# Side-chain substitutions in a minibinder against a DUF7698 protein

A binder to this site on the DUF7698 domain-containing protein faced a mixed surface of helix, strand and loop. Covering its methionines and leucines meant also approaching polar side chains and backbone groups, which are costly to bury without hydrogen-bond partners. All structures and binding outcomes here were computed predictions, not laboratory measurements.

Target sequence: MMKTNNAYFENLRQIAEKWEQEKAERKDRKAQILEAYGWDSEELKAWYEEDQAATYPIPQGACKAYRAFTNTLEHGEDEIEMNDFLWDREVDDFVDALRKAGFDSFIYTNQSTAVMENLHGFAKAGCTMTGLTTITRRERRFGEYRDEEILGIHFTL

Starting 92-residue binder: MKDKVVDVDEVLDILVDFLESLKENGVDSAKIDEKIEDLKEKFSVVKEDDVAKFLKRAAYNMLLDYKDEFEDDFDDFDEIEDLFEKFVKKLF

Backbone model:
Amino acid sequence: MMKTNNAYFENLRQIAEKWEQEKAERKDRKAQILEAYGWDSEELKAWYEEDQAATYPIPQGACKAYRAFTNTLEHGEDEIEMNDFLWDREVDDFVDALRKAGFDSFIYTNQSTAVMENLHGFAKAGCTMTGLTTITRRERRFGEYRDEEILGIHFTL
Amino acid sequence: MKDKVVDVDEVLDILVDFLESLKENGVDSAKIDEKIEDLKEKFSVVKEDDVAKFLKRAAYNMLLDYKDEFEDDFDDFDEIEDLFEKFVKKLF
């Protein structure tokens, strides 16, 4: 599936993998604490304090940039396609991640009610809307290629 | 009667006019004016008129969201539904 490396996104992937390993270890420690000390223990209370303090280390906007990158590769597209919804607070992190990953442009294809908020957020983050464009998604099914034409708005980063 | 929208200003006008109609039917004017100003600010970043084709579905969904948000402020549900359908027809 993934055939093209990107150093920035590979680093994000490794950070995410480490978080999942640490999360699984915390879950295992909770089970050990419950078995050894029960629900009404200082050890479980300390575990909850640690768990509540643990925060996912990658901003959600950067996660969505990585997801856009992987989806773009899966569809055989030449420019990043952003088809996903972004909360206002995620827009800056999304744009920053694409810039750090070395991209010069992206195509926004999401048509949810958040469209205007996202377009406005991109402009505030310094992206330039250059116009309407059409992209081709290519999927291979049963040994054959199938193309789908998608409307989107092109931005420079 | 028009069954299509050709530019971004027309999409904005349809949304603003729907919100103004809500004020005329007794919805809180200050709340509506805030939404209108927010719409105008957000639409101000759209520089390319051909983008209007992309925005039609979003505009439909925005009309639906406004209808859902304010329908409880109407005494007669059929009135806001009729108003919504009137403005949807202007988009398409």
């Amino acid at each position: 599936m993934m055939k093209t490396n990107n150093a920035y996104f590979e680093n994000l992937r490794q950070i995410a993998e480490k978080w999942e390993q640490e999360k699984a270890e915390r879950k295992d420690r909770k089970a050990q604490i419950l078995e050894a000390y029960g629900w009404d223990s200082e050890e479980l209370k300390a575990w909850y304090e640690e768990d509540q303090a643990a925060t996912y280390p990658i901003p959600q906007g950067a996660c969505k940039a990585y997801r856009a990158f992987t989806n773009t590769l899966e569809h055989g597209e030449d420019e990043i396609e952003m088809n996903d919804f972004l909360w206002d607070r995620e827009v800056d992190d999304f744009v920053d991640a694409l810039r750090k990953a070395g991209f010069d442009s992206f195509i926004y294809t999401n048509q949810s009610t958040a469209v205007m908020e996202n377009l406005h957020g991109f402009a505030k983050a310094g992206c330039t809307m250059t116009g309407l464009t059409t992209i081709t998604r290519r999927e291979r099914r049963f040994g054959e290629y199938r193309d789908e034409e998608i409307l989107g708005i092109h931005f420079t980063l | 009667m028009k069954d299509k929208v050709v530019d971004v200003d027309e999409v904005l006008d349809i949304l603003v006019d729907f919100l103004e109609s809500l004020k005329e039917n007794g919805v809180d004017s200050a709340k509506i004016d805030e939404k209108i100003e927010d719409l105008k600010e957000k639409f101000s970043v759209v520089k390319e008129d051909d983008v209007a084709k992309f925005l039609k579905r979003a505009a439909y969904n925005m009309l639906l969201d406004y209808k859902d948000e304010f329908e409880d402020d109407f005494d007669d549900f059929d009135e806001i539904e009729d108003l919504f359908e009137k403005f949807v027809k202007k988009l398409f």

The binder's helix 2 lay against target Met116 and His120, while its helix 3 reached from target Leu132 and Ile153 to Gln111 and Val115. Each design was made from the running best, and its substitutions were kept only if predicted binding improved.

## D9K, A30K and Y60K

Binder Asp9, Ala30 and Tyr60, in helices 1, 2 and 3 respectively, had no steady target contact. Applied to the starting design, the lysine substitutions favored predicted binding and were kept.

The lysines made no steady contact either. Binder Val51 gained target Gly131, while binder Phe54 lost target Val115 and Leu132, shifts that did not readily explain the improvement.

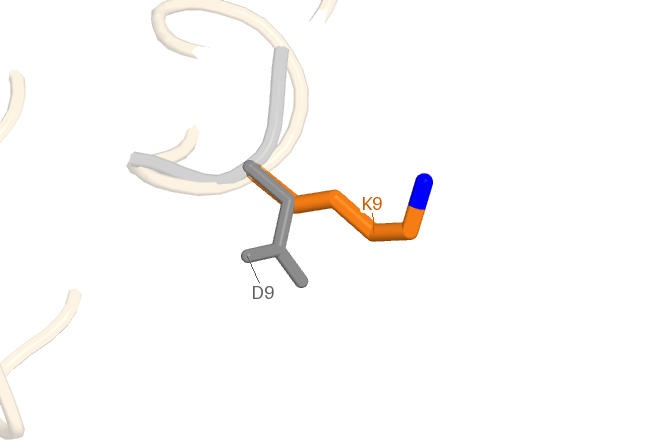
D9K, with the old side chain gray and the new orange; target residues, blue in other close-ups, are too distant to appear. These views use one predicted model apiece and draw its polar contacts as dashes; the text goes by what most predictions agree on, which may be fewer bonds.

## E48L and F54Q

Binder loop residue Glu48 touched target Thr130 and Gly131. Phe54, in binder helix 3, nestled among target Tyr108, Thr109, Gln111, Leu151, Gly152 and Ile153. The design carrying E48L and F54Q greatly underperformed the running best in predicted binding.

Leu48 touched target Met129 and Thr130. Gln54 hydrogen-bonded to the target's Leu151 backbone but packed only against Leu151 and Ile153. Lost aromatic packing was a plausible cause, although neither substitution was isolated.

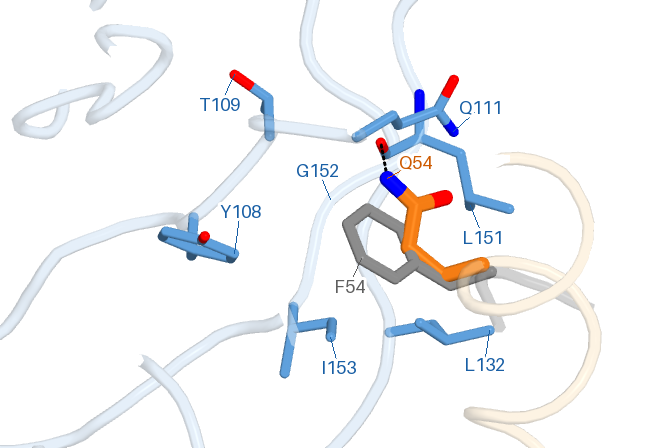
F54Q among target Tyr108, Gln111, Leu151 and Ile153.

## E41Q, F43D and D50E

In binder helix 2, Glu41 hydrogen-bonded to target His120 and Phe43 touched target Met116. Asp50, in helix 3, hydrogen-bonded to the target's Leu132 backbone. Against the running best, this variant's predicted binding was judged far worse.

It could not be placed reliably on the target. Putting a carboxylate beside the nonpolar methionine may have contributed.

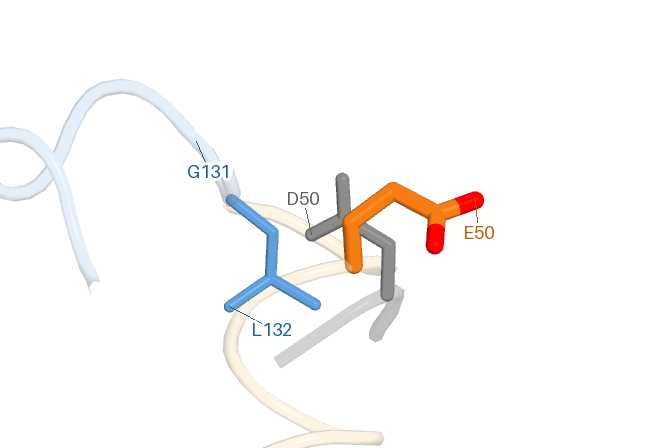
D50E beside target Gly131 and Leu132.

## D50G and K53F

Binder Asp50 and Lys53, in helix 3, both rested on target Leu132. Applied to the running best, D50G and K53F strongly disfavored predicted binding.

Gly50 only grazed target Leu132, and Phe53 lay against target Leu151. Glycine gave up the aspartate's hydrogen bond and may have loosened the helix, losses that the new ring apparently could not offset.

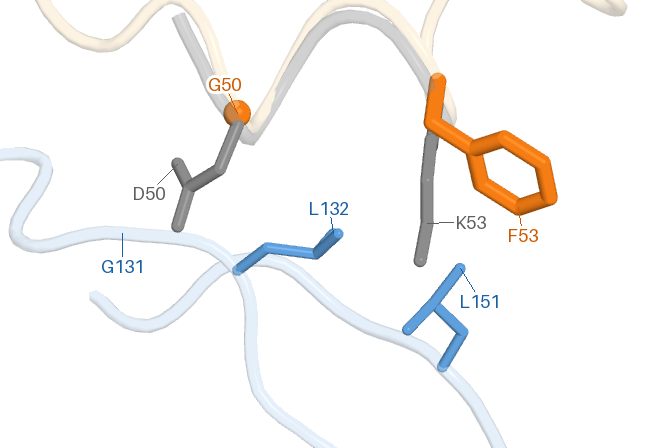
D50G and K53F with target Gly131, Leu132 and Leu151.

## V11I and E20N

Binder Val11 and Glu20, in helix 1, made no lasting contact with the target. The design carrying V11I and E20N outperformed the running best in predicted binding and replaced it.

Both positions stayed outside the interface, although binder Val51 now reached target Leu132. A subtle adjustment of the binder's fold was possible, but the cause remained unclear.

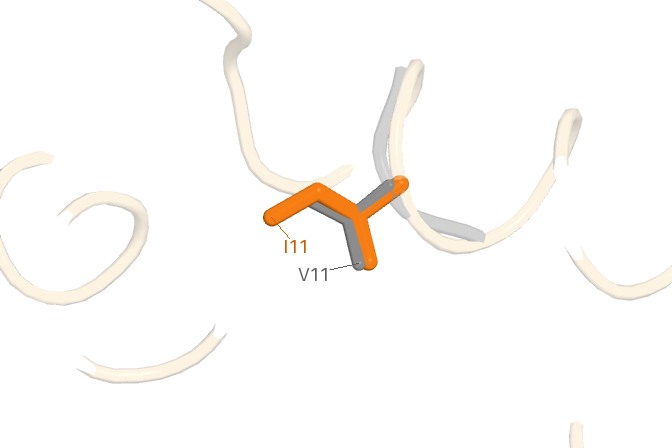
V11I, with no target residue near enough to draw.

## F54L, R57E and A58L

Along binder helix 3, Phe54 occupied the site around target Tyr108 and Ile153, Arg57 touched target Gln111, and Ala58 touched target Val115. Compared with the running best, the variant was predicted to bind far worse.

No dependable binding arrangement emerged. Leucine may have underfilled the space at position 54 and crowded position 58, but the charge reversal could also have mattered.

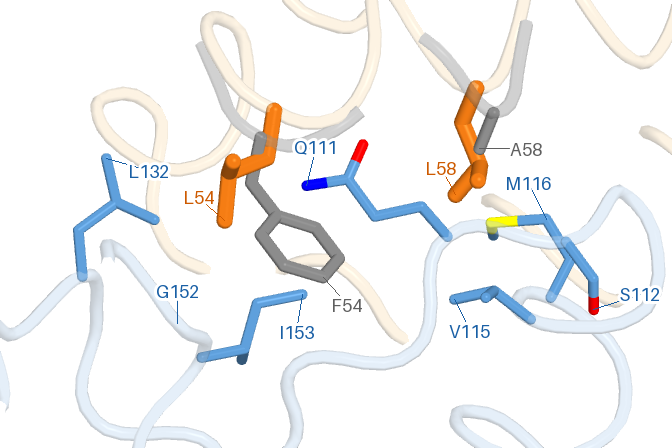
F54L and A58L near target Gln111, Val115, Met116 and Ile153.

## K42R, F43Y and D65Q

In binder helix 2, Lys42 lay across target Met116, Glu117 and His120, and Phe43 touched Met116. Asp65, in helix 3, brushed target Thr113. Together, these substitutions strongly disfavored predicted binding.

Arg42 hydrogen-bonded to target His120 and Gln65 to target Thr113, while Tyr43 kept the methionine contact. However, binder Glu41 lost its bond to His120, suggesting that arginine had displaced an existing partner. New hydrogen bonds did not guarantee a net gain.

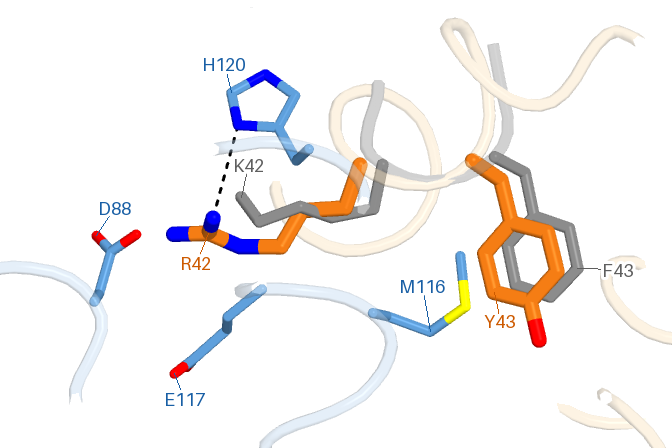
K42R and F43Y with target Asp88, Met116, Glu117 and His120.

## F43Y, F54L and R57M

Binder Phe43 contacted target Met116, while binder Phe54 and Arg57 both met target Gln111. With F43Y, F54L and R57M, the design fell far below the running best in predicted binding.

Its placement was too uncertain to assign contacts. As with earlier replacements of Phe54, loss of the broad, flat ring was a likely contributor.

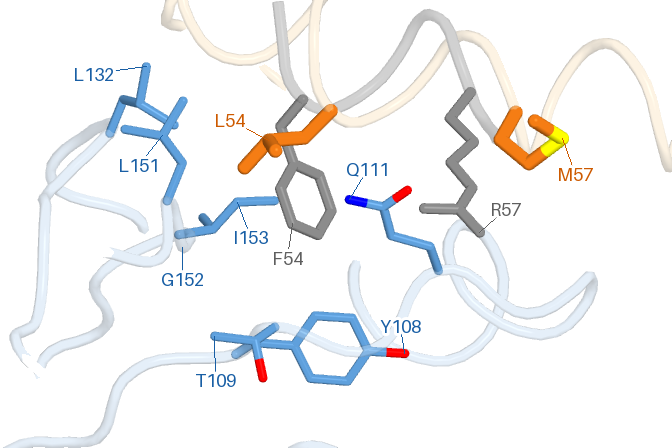
F54L and R57M near target Tyr108, Gln111 and Ile153.

## V51A and L55G

In binder helix 3, Val51 packed against target Met129, Gly131, Leu132 and Ile153, and Leu55 skimmed target Val115, Met116 and Leu119. The variant's predicted binding was judged far worse than that of the running best.

No reliable complex was obtained. Trimming both side chains probably removed hydrophobic support, and glycine may have destabilized the helix.

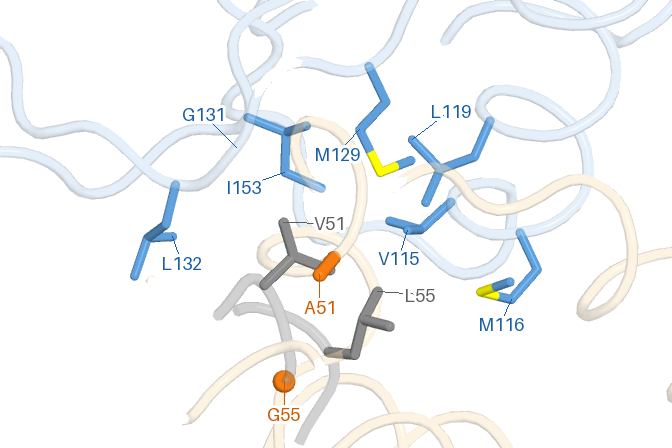
V51A and L55G, overlaid on the earlier design's pose, near target Met116, Met129 and Ile153.

## D7S, D49E and D65S

Binder Asp7, in a loop, and Asp49, in helix 3, lacked steady target contacts, while Asp65 grazed target Thr113. Applied to the running best, these substitutions favored predicted binding and were carried forward.

Ser65 remained a marginal contact, and Ser7 and Glu49 stayed off the interface. Reduced negative charge might have helped against an acidic target, but the contacts offered no explanation.

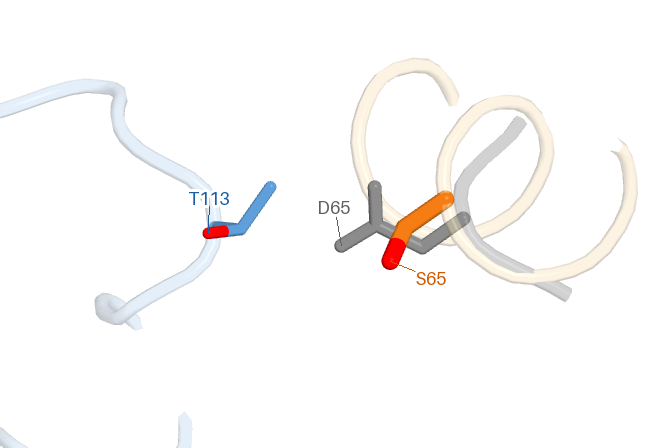
D65S beside target Thr113.

## E48A and S65Y

Binder Glu48 lay along target Met129, Thr130 and Gly131, and binder Ser65 just reached target Thr113. The design carrying E48A and S65Y roughly matched the running best in predicted binding and was not kept.

Ala48 retained only target Met129, and Tyr65 still scarcely met Thr113. Neither original side chain appeared essential, unless opposing effects cancelled.

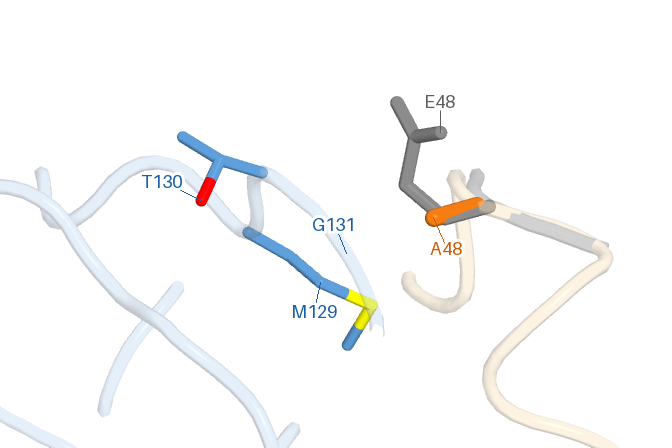
E48A alongside target Met129, Thr130 and Gly131.

## E41H, K42L and A58F

Binder Glu41 and Lys42 both contacted target His120. Binder Ala58 touched target Val115 and made a backbone hydrogen bond to target Gln111. Against the running best, the variant's computed binding was far worse.

His41 touched target His120 without hydrogen bonding, and Leu42 no longer reached it. Phe58 spread over target Thr113, Val115 and Met116. Weaker engagement of the histidine and excess bulk at position 58 were both plausible costs.

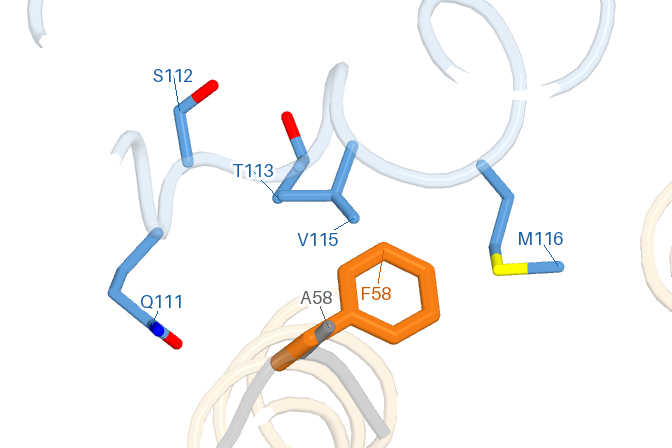
A58F near target Gln111, Thr113, Val115 and Met116.

## V45I, D50V and R57K

Val45, in binder helix 2, fitted against target Leu119, His120 and Ala123. Binder Asp50 hydrogen-bonded to target Leu132, and binder Arg57 touched target Gln111. Applied together, the substitutions strongly disfavored predicted binding.

Ile45 retained only His120, which lost contact with binder Glu41. Val50 touched Leu132 without the hydrogen bond, and Lys57 stayed on Gln111. A poorer helix fit and lost polar pairing may both have contributed.

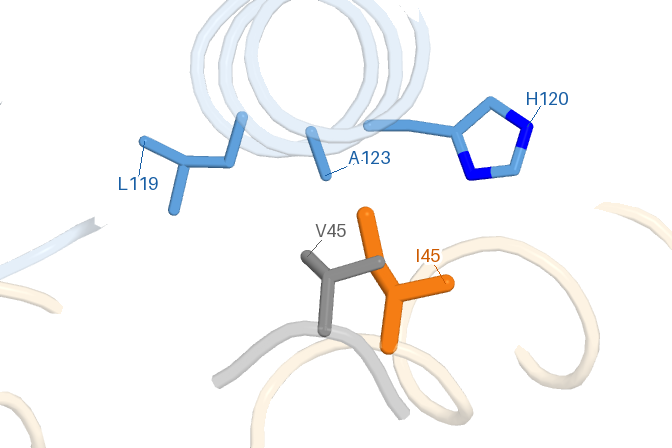
V45I against target Leu119, His120 and Ala123.

## E41H, K53I and R57N

Binder Glu41 hydrogen-bonded to target His120, binder Lys53 spanned target Leu132 and Leu151, and binder Arg57 rested on target Gln111. The substituted design greatly underperformed the running best in predicted binding.

His41 and Asn57 hardly reached their partners, Ile53 kept only Leu132, and binder Phe54 lost its backbone hydrogen bond to Gln111. The original flexible side chains probably supplied reach that their replacements lacked.

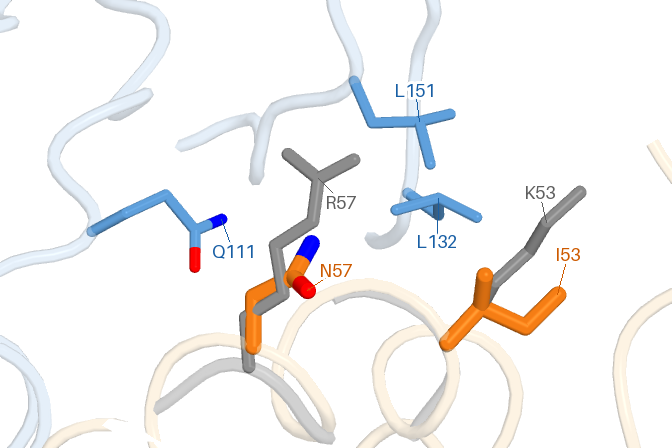
K53I and R57N with target Gln111, Leu132 and Leu151.

## E41Y, A58V and N61E

Binder Glu41 paired with target His120, and binder Ala58 sat against target Val115. Asn61, in binder helix 3, hydrogen-bonded to the target's Gln111 backbone. This variant's predicted binding was judged far worse than that of the running best.

Tyr41 preserved the histidine bond and Val58 touched Gln111 and Val115, but Glu61 lost the backbone bond, perhaps because a carboxylate cannot donate one as an amide can. A new salt bridge between binder Lys42 and target Glu117 apparently did not compensate.

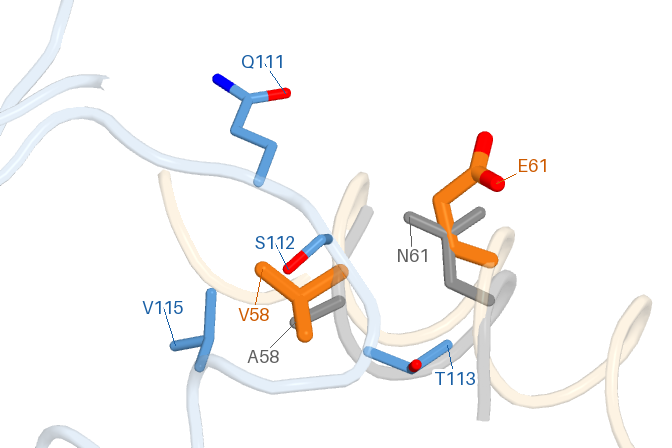
A58V and N61E near target Gln111, Ser112, Thr113 and Val115.

## F43Y and E48S

Binder Phe43 touched target Met116, and binder Glu48 followed the target strand from Met129 to Gly131. Applied to the running best, F43Y and E48S were about neutral for predicted binding and were not kept.

Tyr43 held the Met116 contact, while Ser48 only brushed the strand. Both seemed tolerated, suggesting that the earlier losses involving F43Y arose from its accompanying substitutions.

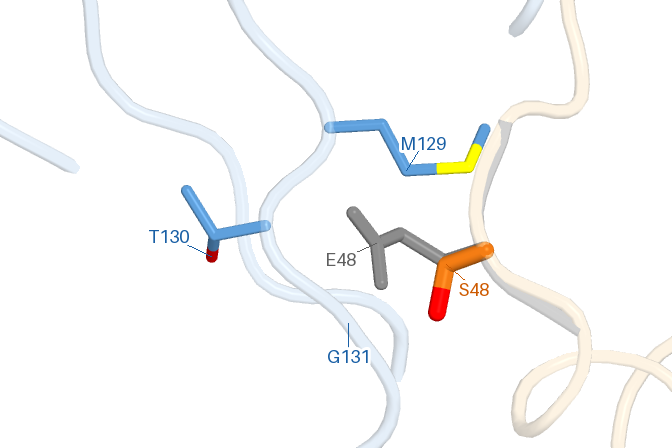
E48S beside target Met129, Thr130 and Gly131.

## The final design and what the target favored

The overall best design carried D7S, D9K, V11I, E20N, A30K, D49E, Y60K and D65S. It was predicted to bind far better than the start, with a confidently modelled interface.

Final sequence: MKDKVVSVKEILDILVDFLNSLKENGVDSKKIDEKIEDLKEKFSVVKEEDVAKFLKRAAKNMLLSYKDEFEDDFDDFDEIEDLFEKFVKKLF

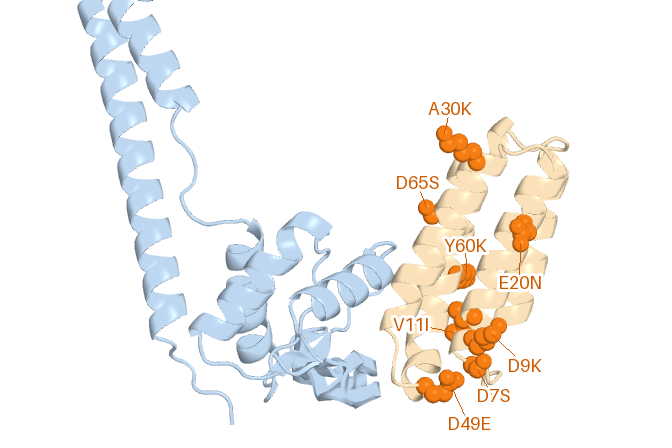
The final complex, with the target pale blue, the binder pale orange and side chains changed from the start as orange spheres.

The gains came from positions outside the interface or at its edge. Because substitutions were always grouped, individual preferences remained inferences.

The predictions favored a nonpolar center on the binder: aromatic Phe54 between the target's strands and Gln111 loop, Val51 against target Ile153 with Leu55 nearby, compact Val45 against the target helix, and small Ala58 beside target Val115. Around it, they favored hydrogen bonds from binder Glu41 to target His120, and from binder Asp50 and Asn61 to the target backbone, together with long side chains at binder Lys42, Lys53 and Arg57.

Binder position 43 accepted phenylalanine or tyrosine against target Met116, and positions 48 and 65 allowed some variety. The changes to avoid, according to the predictions, were shrinking the central hydrophobic residues, enlarging the closely fitted ones, shortening the long flanking side chains, and giving up established hydrogen bonds for new contacts.